# Reading a minibinder interface on the thioesterase THEM4

The surface covered here is a set of strands and adjoining loops, with nonpolar side chains lying among charged and polar ones. It belongs to the acyl-coenzyme A thioesterase THEM4 from an unclassified Candidatus Cloacimonadota, and the sequence may represent just one domain. The binder is a helical minibinder of 66 residues. All structures and binding outcomes below come from computation, and none has been measured.

Target sequence: MEELRFDTCFACGKHNEHGLKLKFSYYEGKAVAEFASPACYEGYPGVIHGGIISTLMDEAMAKAILMSGNSAVTAQLTSHFRKPLRTGIKVLVSGWITEAKSRTIKAAAQIADATGTIIATAEAVFIISGG

Starting binder sequence: SKERRARRVLRLMREAIDSRDYELALRYGPPLIEVMQESRSPEIRKEVQELMAEMFKILDEYEASQ

Predicted structure:
């Protein structure tokens, strides 16, 4: 029953039927999840919408920040799309903190395919939530 | 050294895959990608690619068993 109050977050919510359902693991300051997009997240036919790719990376950075003991919200997100990513292809999405200050946290993220090639990267500034 | 660290990451990922430890294999993904980005050794780069492919294979098997 407590799990029923759990999380309809678009990125990691178990109970968002339209969501990405990302499950993150953590190792040495990095958050990581695997992901393969269903067709319904395409932008152009067969290619994942850039907004979805940006959401994957934003969530990875947010998870790394959460694991550091901080609650923060994204203030700025810059995404770099190096290669198109087709639906159905498995990737790794990872995020980590690059700089932490009293009121802001900077983070970075990347997406890599099965060959170890970087598909996309991101940088972001998060504002620590004081209330 | 970077070479010693790279070899350690390769070994740890191999061990996680061989033991079917899906969570641990996933955790070693980012360090493995770092090895790929930092290494100029064709041997190490090929091994990274092989380990990445094997990791996704065991993750697919795990998903299929759910």
């Amino acid at each position: 029953m407590e799990e029923l109050r759990f999380d309809t977050c678009f990125a990691c919510g178990k109970h968002n039927e339209h969501g990405l359902k990302l499950k993150f693991s953590y190792y040495e300051g990095k958050a990581v999840a695997e992901f393969a997009s269903p067709a319904c997240y395409e932008g152009y036919p067969g290619v994942i919408h850039g907004g979805i790719i940006s959401t994957l990376m934003d969530e990875a950075m947010a998870k790394a920040i959460l694991m550091s003991g901080n609650s923060a919200v994204t203030a700025q997100l810059t995404s770099h799309f190096r290669k198109p990513l087709r639906t159905g292809i498995k990737v790794l999405v990872s995020g980590w903190i690059t700089e932490a200050k009293s009121r802001t946290i900077k983070a970075a993220a990347q997406i890599a395919d099965a060959t170890g090639t970087i598909i996309a990267t991101a940088e972001a500034v998060f504002i620590i939530s004081g209330g | 050294s970077k070479e010693r660290r790279a070899r350690r990451v390769l070994r740890l990922m191999r061990e996680a895959i061989d033991s079917r430890d899906y969570e641990l294999a996933l955790r070693y993904g980012p360090p493995l990608i770092e090895v790929m980005q930092e290494s100029r050794s064709p041997e190490i780069r090929k091994e990274v690619q092989e380990l990445m492919a094997e990791m996704f294979k065991i993750l697919d098997e795990y998903e299929a068993s759910q």

At the start, the binder's helix 2 lies across the target's strands, meeting Tyr27, Val32 and Leu92. Helix 3 sits beside the target's Lys90 and the loop around its Ala114. Each mutant is made from, and compared with, the best design so far.

## Helix 2 and the strand surface

What happens with L26H, in the binder's helix 2?

Prediction: Binding is greatly impaired. The binder's Leu26 rests against the target's Val32 and Ala33, whereas the histidine mutant has no reliable placement on the target. A polar ring probably suits this nonpolar spot poorly. Leucine stays.

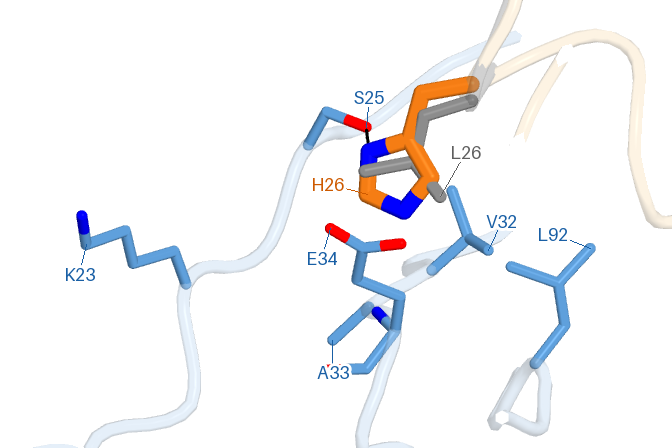
L26H near the target's Val32 and Ala33, with the old side chain in gray, the new one in orange and target residues in blue. The close-ups each come from a single predicted structure, whose polar contacts are dashed; the text follows the consensus of the predictions, so the two can differ.

How does the binder fare with I33Y in helix 2 and Q49T in helix 3?

Prediction: It is a better predicted binder, and both replacements carry forward. Like the isoleucine, Tyr33 touches the target's Leu92 and Ala112, but it also reaches Gly116 and forms a hydrogen bond to the Asp113 backbone. Thr49 gives up glutamine's contact with the target's Thr115. Elsewhere, the binder's Tyr22 gains a hydrogen bond to the target's Glu34, while the binder's Gln37 loses its bond to the target's Gly116 backbone. Tyrosine's ring and hydroxyl offer a plausible explanation, though the pair shares the credit.

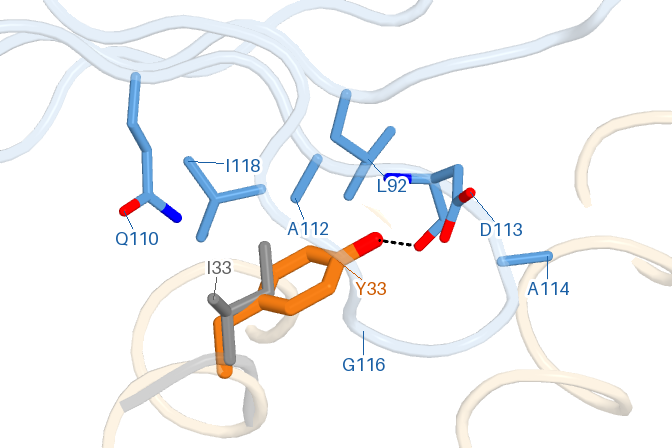
I33Y beside the target's Leu92, Ala112, Asp113 and Gly116.

What follows from Y33E in helix 2 with M52L in helix 3?

Prediction: The pair is predicted to impair binding severely, and is dropped. The binder's Tyr33 and Met52 both touch the target's Gly116 beforehand; afterwards, no dependable complex emerges. Glutamate may be costly because it brings charge to a largely nonpolar patch, but Leu52 could contribute too.

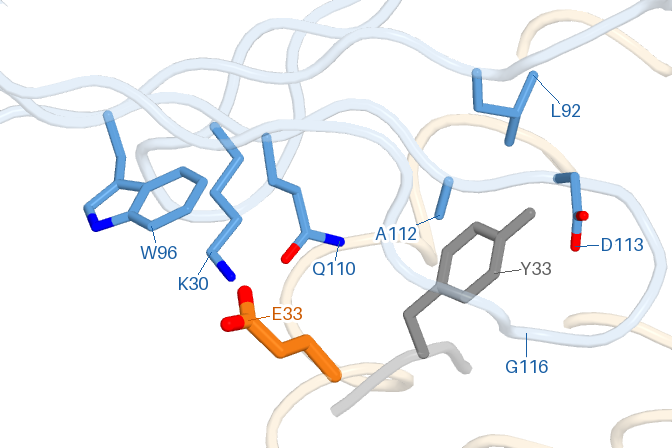
Y33E laid onto the earlier pose, near the target's Leu92, Ala112 and Asp113.

And if helix 2 takes P31K and Y33R together?

Prediction: This is a much poorer binder, so neither is kept. The binder's Pro31 lies against the target's Tyr27, and Tyr33 against its Leu92 and Ala112. With long, positive side chains at both positions, the binding arrangement becomes uncertain. Either replacement could be responsible.

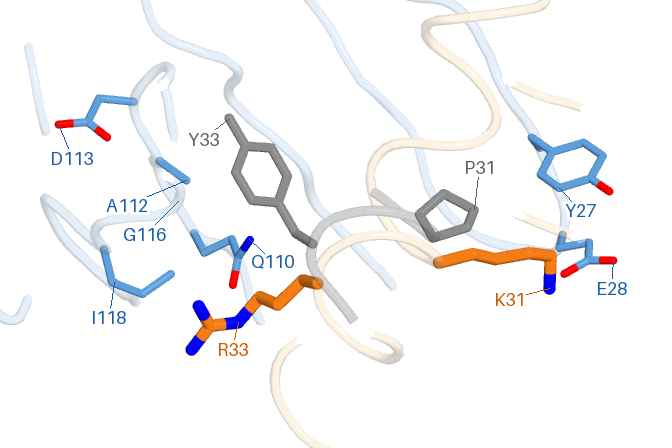
P31K and Y33R laid onto the earlier pose, near the target's Tyr27, Ala112 and Asp113.

## Where helices 2 and 3 meet the target's charges

What comes of P30R in helix 2 plus L59H in helix 3?

Prediction: Binding suffers heavily, and both are set aside. The binder's Pro30 nestles against the target's Lys30 and Val32, while Leu59 leans on the target's Glu34 and Lys90. The mutant cannot be placed with confidence. Arginine might crowd the proline's spot and repel the target's Lys30, although its effect cannot be separated from histidine's.

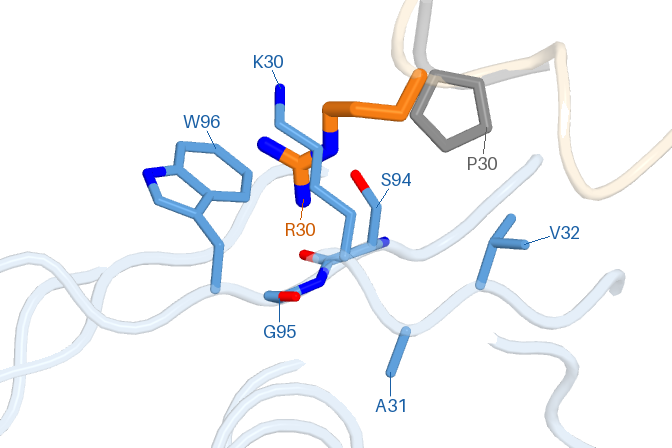
P30R laid onto the earlier pose, near the target's Lys30, Val32 and Ser94.

How do R5K in helix 1 and Y33K in helix 2 turn out?

Prediction: They make a far poorer binder and are discarded. The binder's Arg5 only grazes the target's Glu28, and lysine preserves its charge. Losing Tyr33's ring and its hydrogen bond to the target therefore seems the likelier reason that no convincing complex forms.

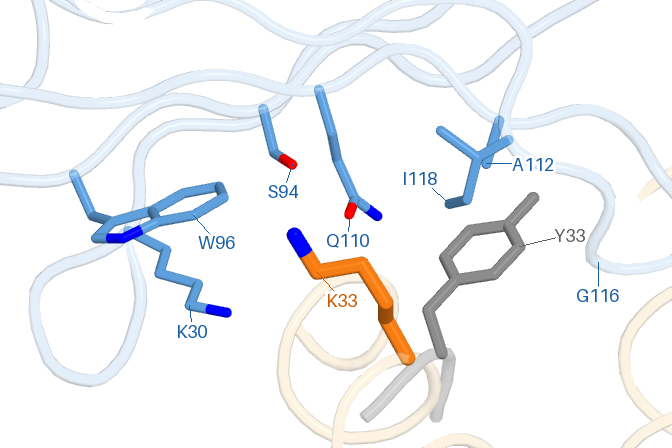
Y33K laid onto the earlier pose, near the target's Gln110, Ala112 and Gly116.

What does E34V do on its own, in helix 2?

Prediction: It sharply impairs binding and is not retained. The binder's Glu34 makes a salt bridge with the target's Lys30. Valine cannot supply that charge pairing, which may be why the mutant finds no settled position.

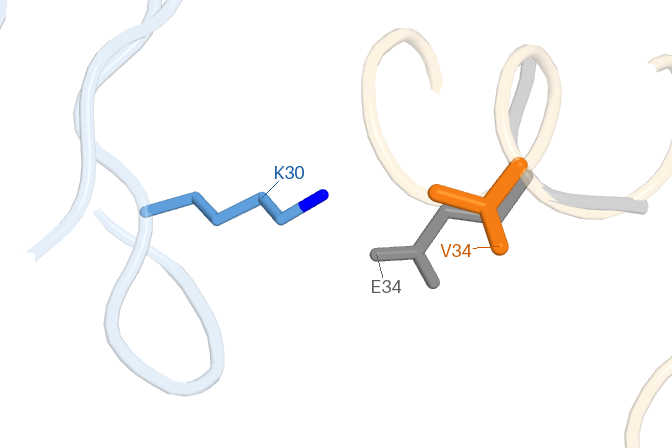
E34V laid onto the earlier pose, beside the target's Lys30.

What about L26V in helix 2 combined with L59M in helix 3?

Prediction: The mutant is a much poorer predicted binder, and both leucines stay. Leu26 covers the target's Ser25, Val32 and Ala33, and Leu59 meets its Glu34 and Lys90. Although both replacements are nonpolar, the complex becomes unreliable. Shape may matter, since valine is shorter and methionine more flexible, but neither is tested alone.

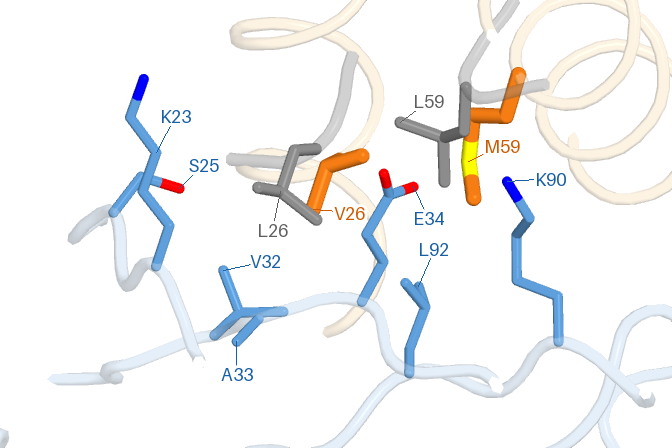
L26V and L59M among the target's Ser25, Val32, Ala33, Glu34 and Lys90.

Where does E34A, in helix 2, leave the binder?

Prediction: Binding is again greatly impaired, so glutamate remains. Alanine cannot bridge to the target's Lys30, and the mutant has no trustworthy placement. Because alanine favors helices and is too small to crowd anything, the missing charge is the simplest explanation for both this result and valine's.

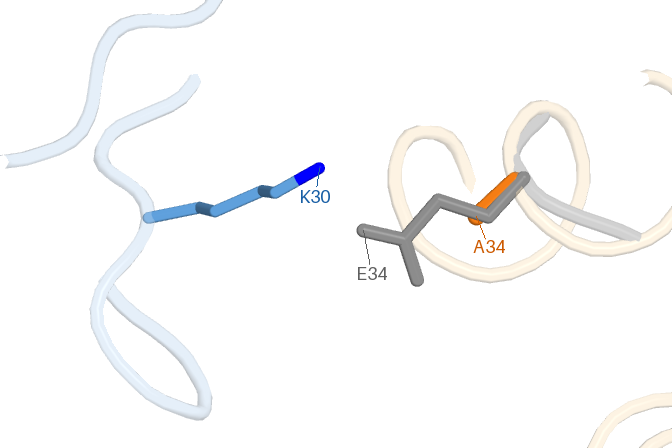
E34A laid onto the earlier pose, beside the target's Lys30.

## The patch around the target's Ala112

What is the effect of L12I in helix 1 with Y33L in helix 2?

Prediction: The pair yields a poorer binder and is not kept. Ile12 loses leucine's faint touch on the target's Tyr27. Leu33 still meets the target's Ala112 and Gly116, but lacks tyrosine's contact with Leu92 and its bond to the Asp113 backbone. The binder's Tyr22 also lets go of the target's Glu34, and new hydrogen bonds from the binder's Tyr28 and Thr49 apparently do not compensate. Leucine seems to do only part of tyrosine's job.

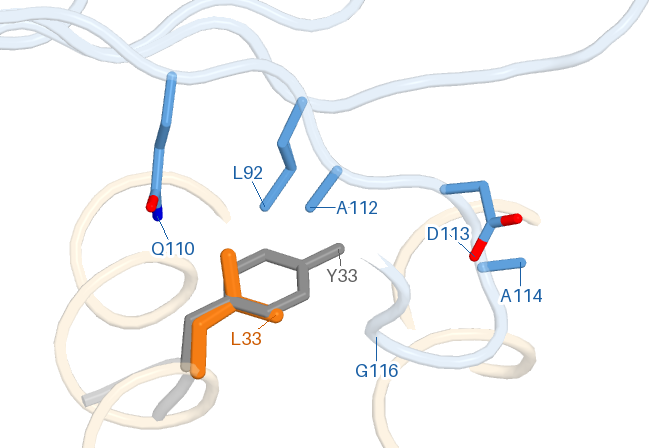
Y33L near the target's Leu92, Ala112, Asp113 and Gly116.

How does helix 2 take Y33R alongside Q37K?

Prediction: Binding is impaired by a wide margin, and both are dropped. The binder's Gln37 merely brushes the target's Gln110 and Ile118, whereas Tyr33 is closely engaged. The mutant's position is unresolved, as with every charged residue tried at 33. That pattern suggests the patch disfavors charge, though each case includes a second replacement.

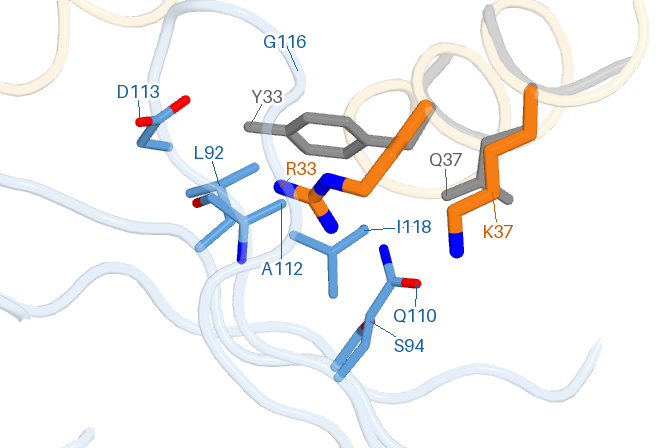
Y33R and Q37K laid onto the earlier pose, near the target's Gln110, Ala112 and Ile118.

## Around the target's Glu34 and Lys90

What does E63D bring to helix 3?

Prediction: It is predicted to improve binding greatly, giving a new best design so far. Both Glu63 and Asp63 form a salt bridge with the target's Lys90, and both sit near the like charge of the target's Glu34. The shorter side chain may balance attraction and repulsion better, but the unchanged contacts do not explain the gain.

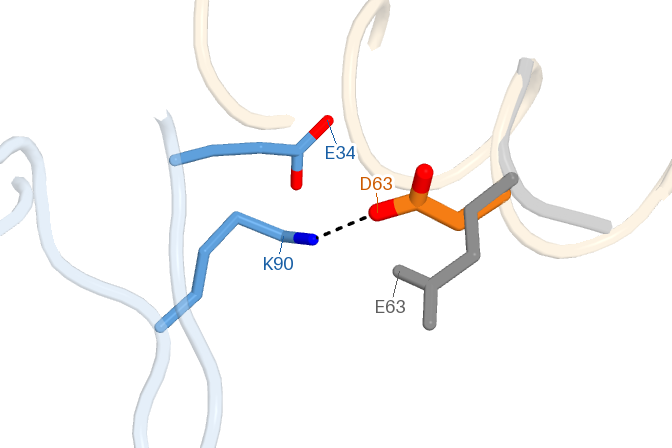
E63D with the target's Glu34 and Lys90.

What results from P31A in helix 2 together with L59F in helix 3?

Prediction: This is a better binder, and both replacements carry forward. Ala31 gives up proline's contact with the target's Tyr27. Phe59 keeps leucine's contacts with the target's Glu34 and Lys90 and adds Leu92. The binder's Pro30 also reaches that leucine, while its Met55 and Phe56 lose touch with it. The broad ring may fill the space better, and alanine may steady the helix; either could account for the gain.

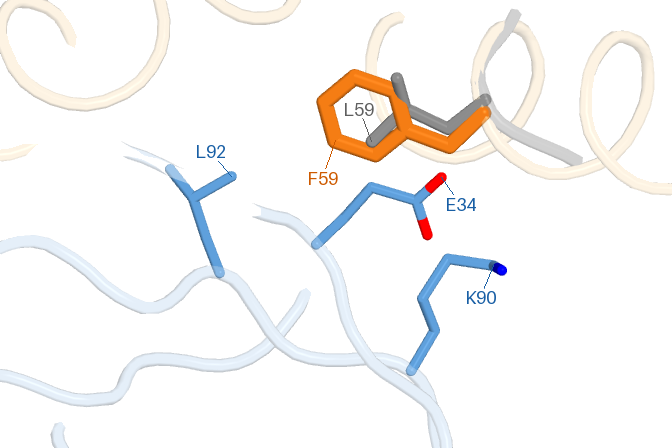
L59F with the target's Glu34, Lys90 and Leu92.

What if helix 2 receives L26H and Y33I?

Prediction: The result is a far poorer binder, and neither is adopted. Leu26 now spans the target's Ser25, Val32, Ala33 and Glu34, and Tyr33 still bonds to its Asp113 backbone. The mutant has no credible placement. Isoleucine is accommodated in the starting design, while L26H is damaging alone, so histidine is the stronger suspect.

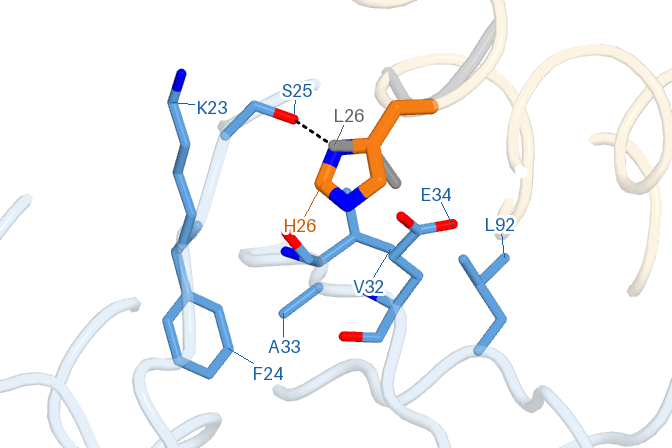
L26H near the target's Ser25, Val32, Ala33 and Glu34.

How does F59K play out in helix 3?

Prediction: It impairs binding substantially, so phenylalanine stays. Lys59 only skims the target's Glu34 and loses the ring's contacts with Lys90 and Leu92. The binder's Glu23 and Arg27 also lose their hydrogen bonds to the target's Ser25. Despite the nearby acid, this position appears to need nonpolar packing, and the target's Lys90 may repel another positive charge.

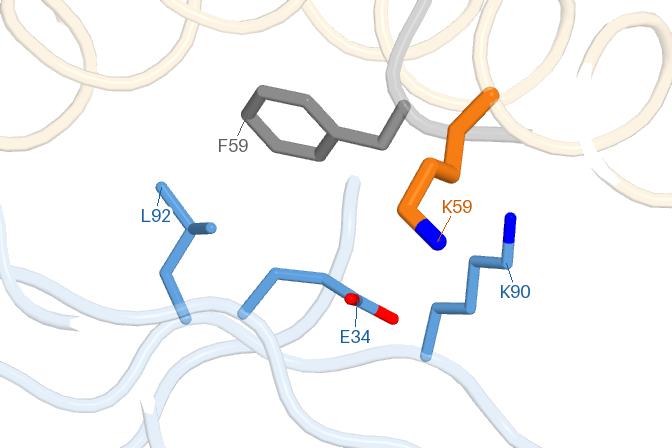
F59K with the target's Glu34, Lys90 and Leu92.

## The target's Gly116 loop and Val32 strand

What does M52P do in helix 3?

Prediction: It makes a much poorer predicted binder and is set aside. The binder's Met52 touches the target's Gly116, but the proline mutant has no dependable position. Proline lacks the backbone hydrogen that a helix uses for bonding, so it may distort helix 3 as well as remove that contact.

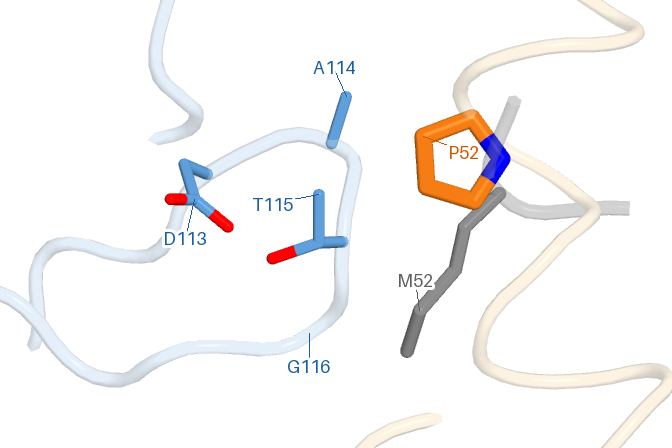
M52P laid onto the earlier pose, near the target's Ala114, Thr115 and Gly116.

And what of L26D in helix 2?

Prediction: Binding is severely impaired, and leucine is retained. The binder's close fit against the target's Val32 and Ala33 gives way to an uncertain complex. Aspartate would bring charge to that nonpolar surface, close to the target's acidic Glu34. Together with the histidine and valine mutants, this suggests a need for both leucine's reach and its nonpolar character.

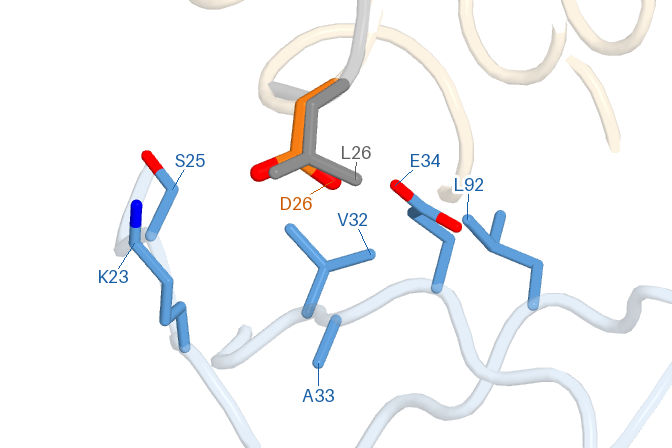
L26D laid onto the earlier pose, near the target's Val32, Ala33 and Glu34.

## What this surface wants

The best design overall carries P31A, I33Y, Q49T, L59F and E63D. It is a far better predicted binder than the start, with a confidently modelled interface.

Final binder sequence: SKERRARRVLRLMREAIDSRDYELALRYGPALYEVMQESRSPEIRKEVTELMAEMFKIFDEYDASQ

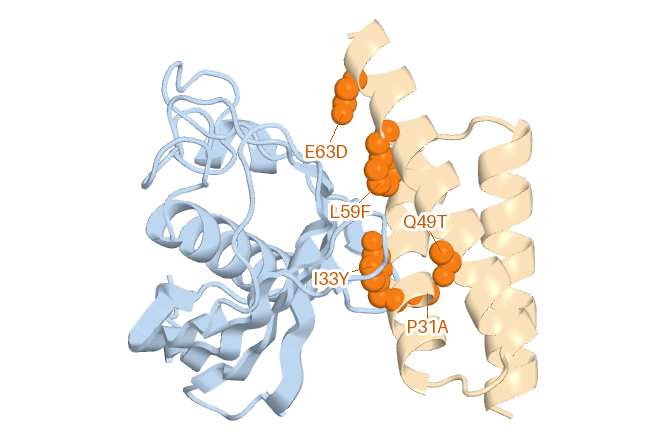
The final complex, with the target in pale blue, the binder in pale orange and side chains that differ from the start as orange spheres.

The predictions favor a nonpolar center. The binder's Leu26 covers the target's Val32 and Ala33, and its compact Pro30 fits against Val32, Leu92 and Ser94. Aromatic rings appear to suit binder positions 33 and 59: tyrosine covers the target's Leu92 and Ala112 while bonding to the Asp113 backbone, and phenylalanine meets its Glu34, Lys90 and Leu92.

Around that center, they favor acids facing the target's lysines, with binder Glu34 at Lys30 and binder Asp63 at Lys90. The binder's Tyr22, Glu23, Arg27, Phe56 and Asp60 add contacts but are never varied, so their preferences remain open.

In the binder, the predictions argue against histidine or aspartate at 26, losing the acid at 34, proline at 52 and lysine at 59. On the weaker evidence of paired replacements, they also discourage arginine at 30 and any charge at 33.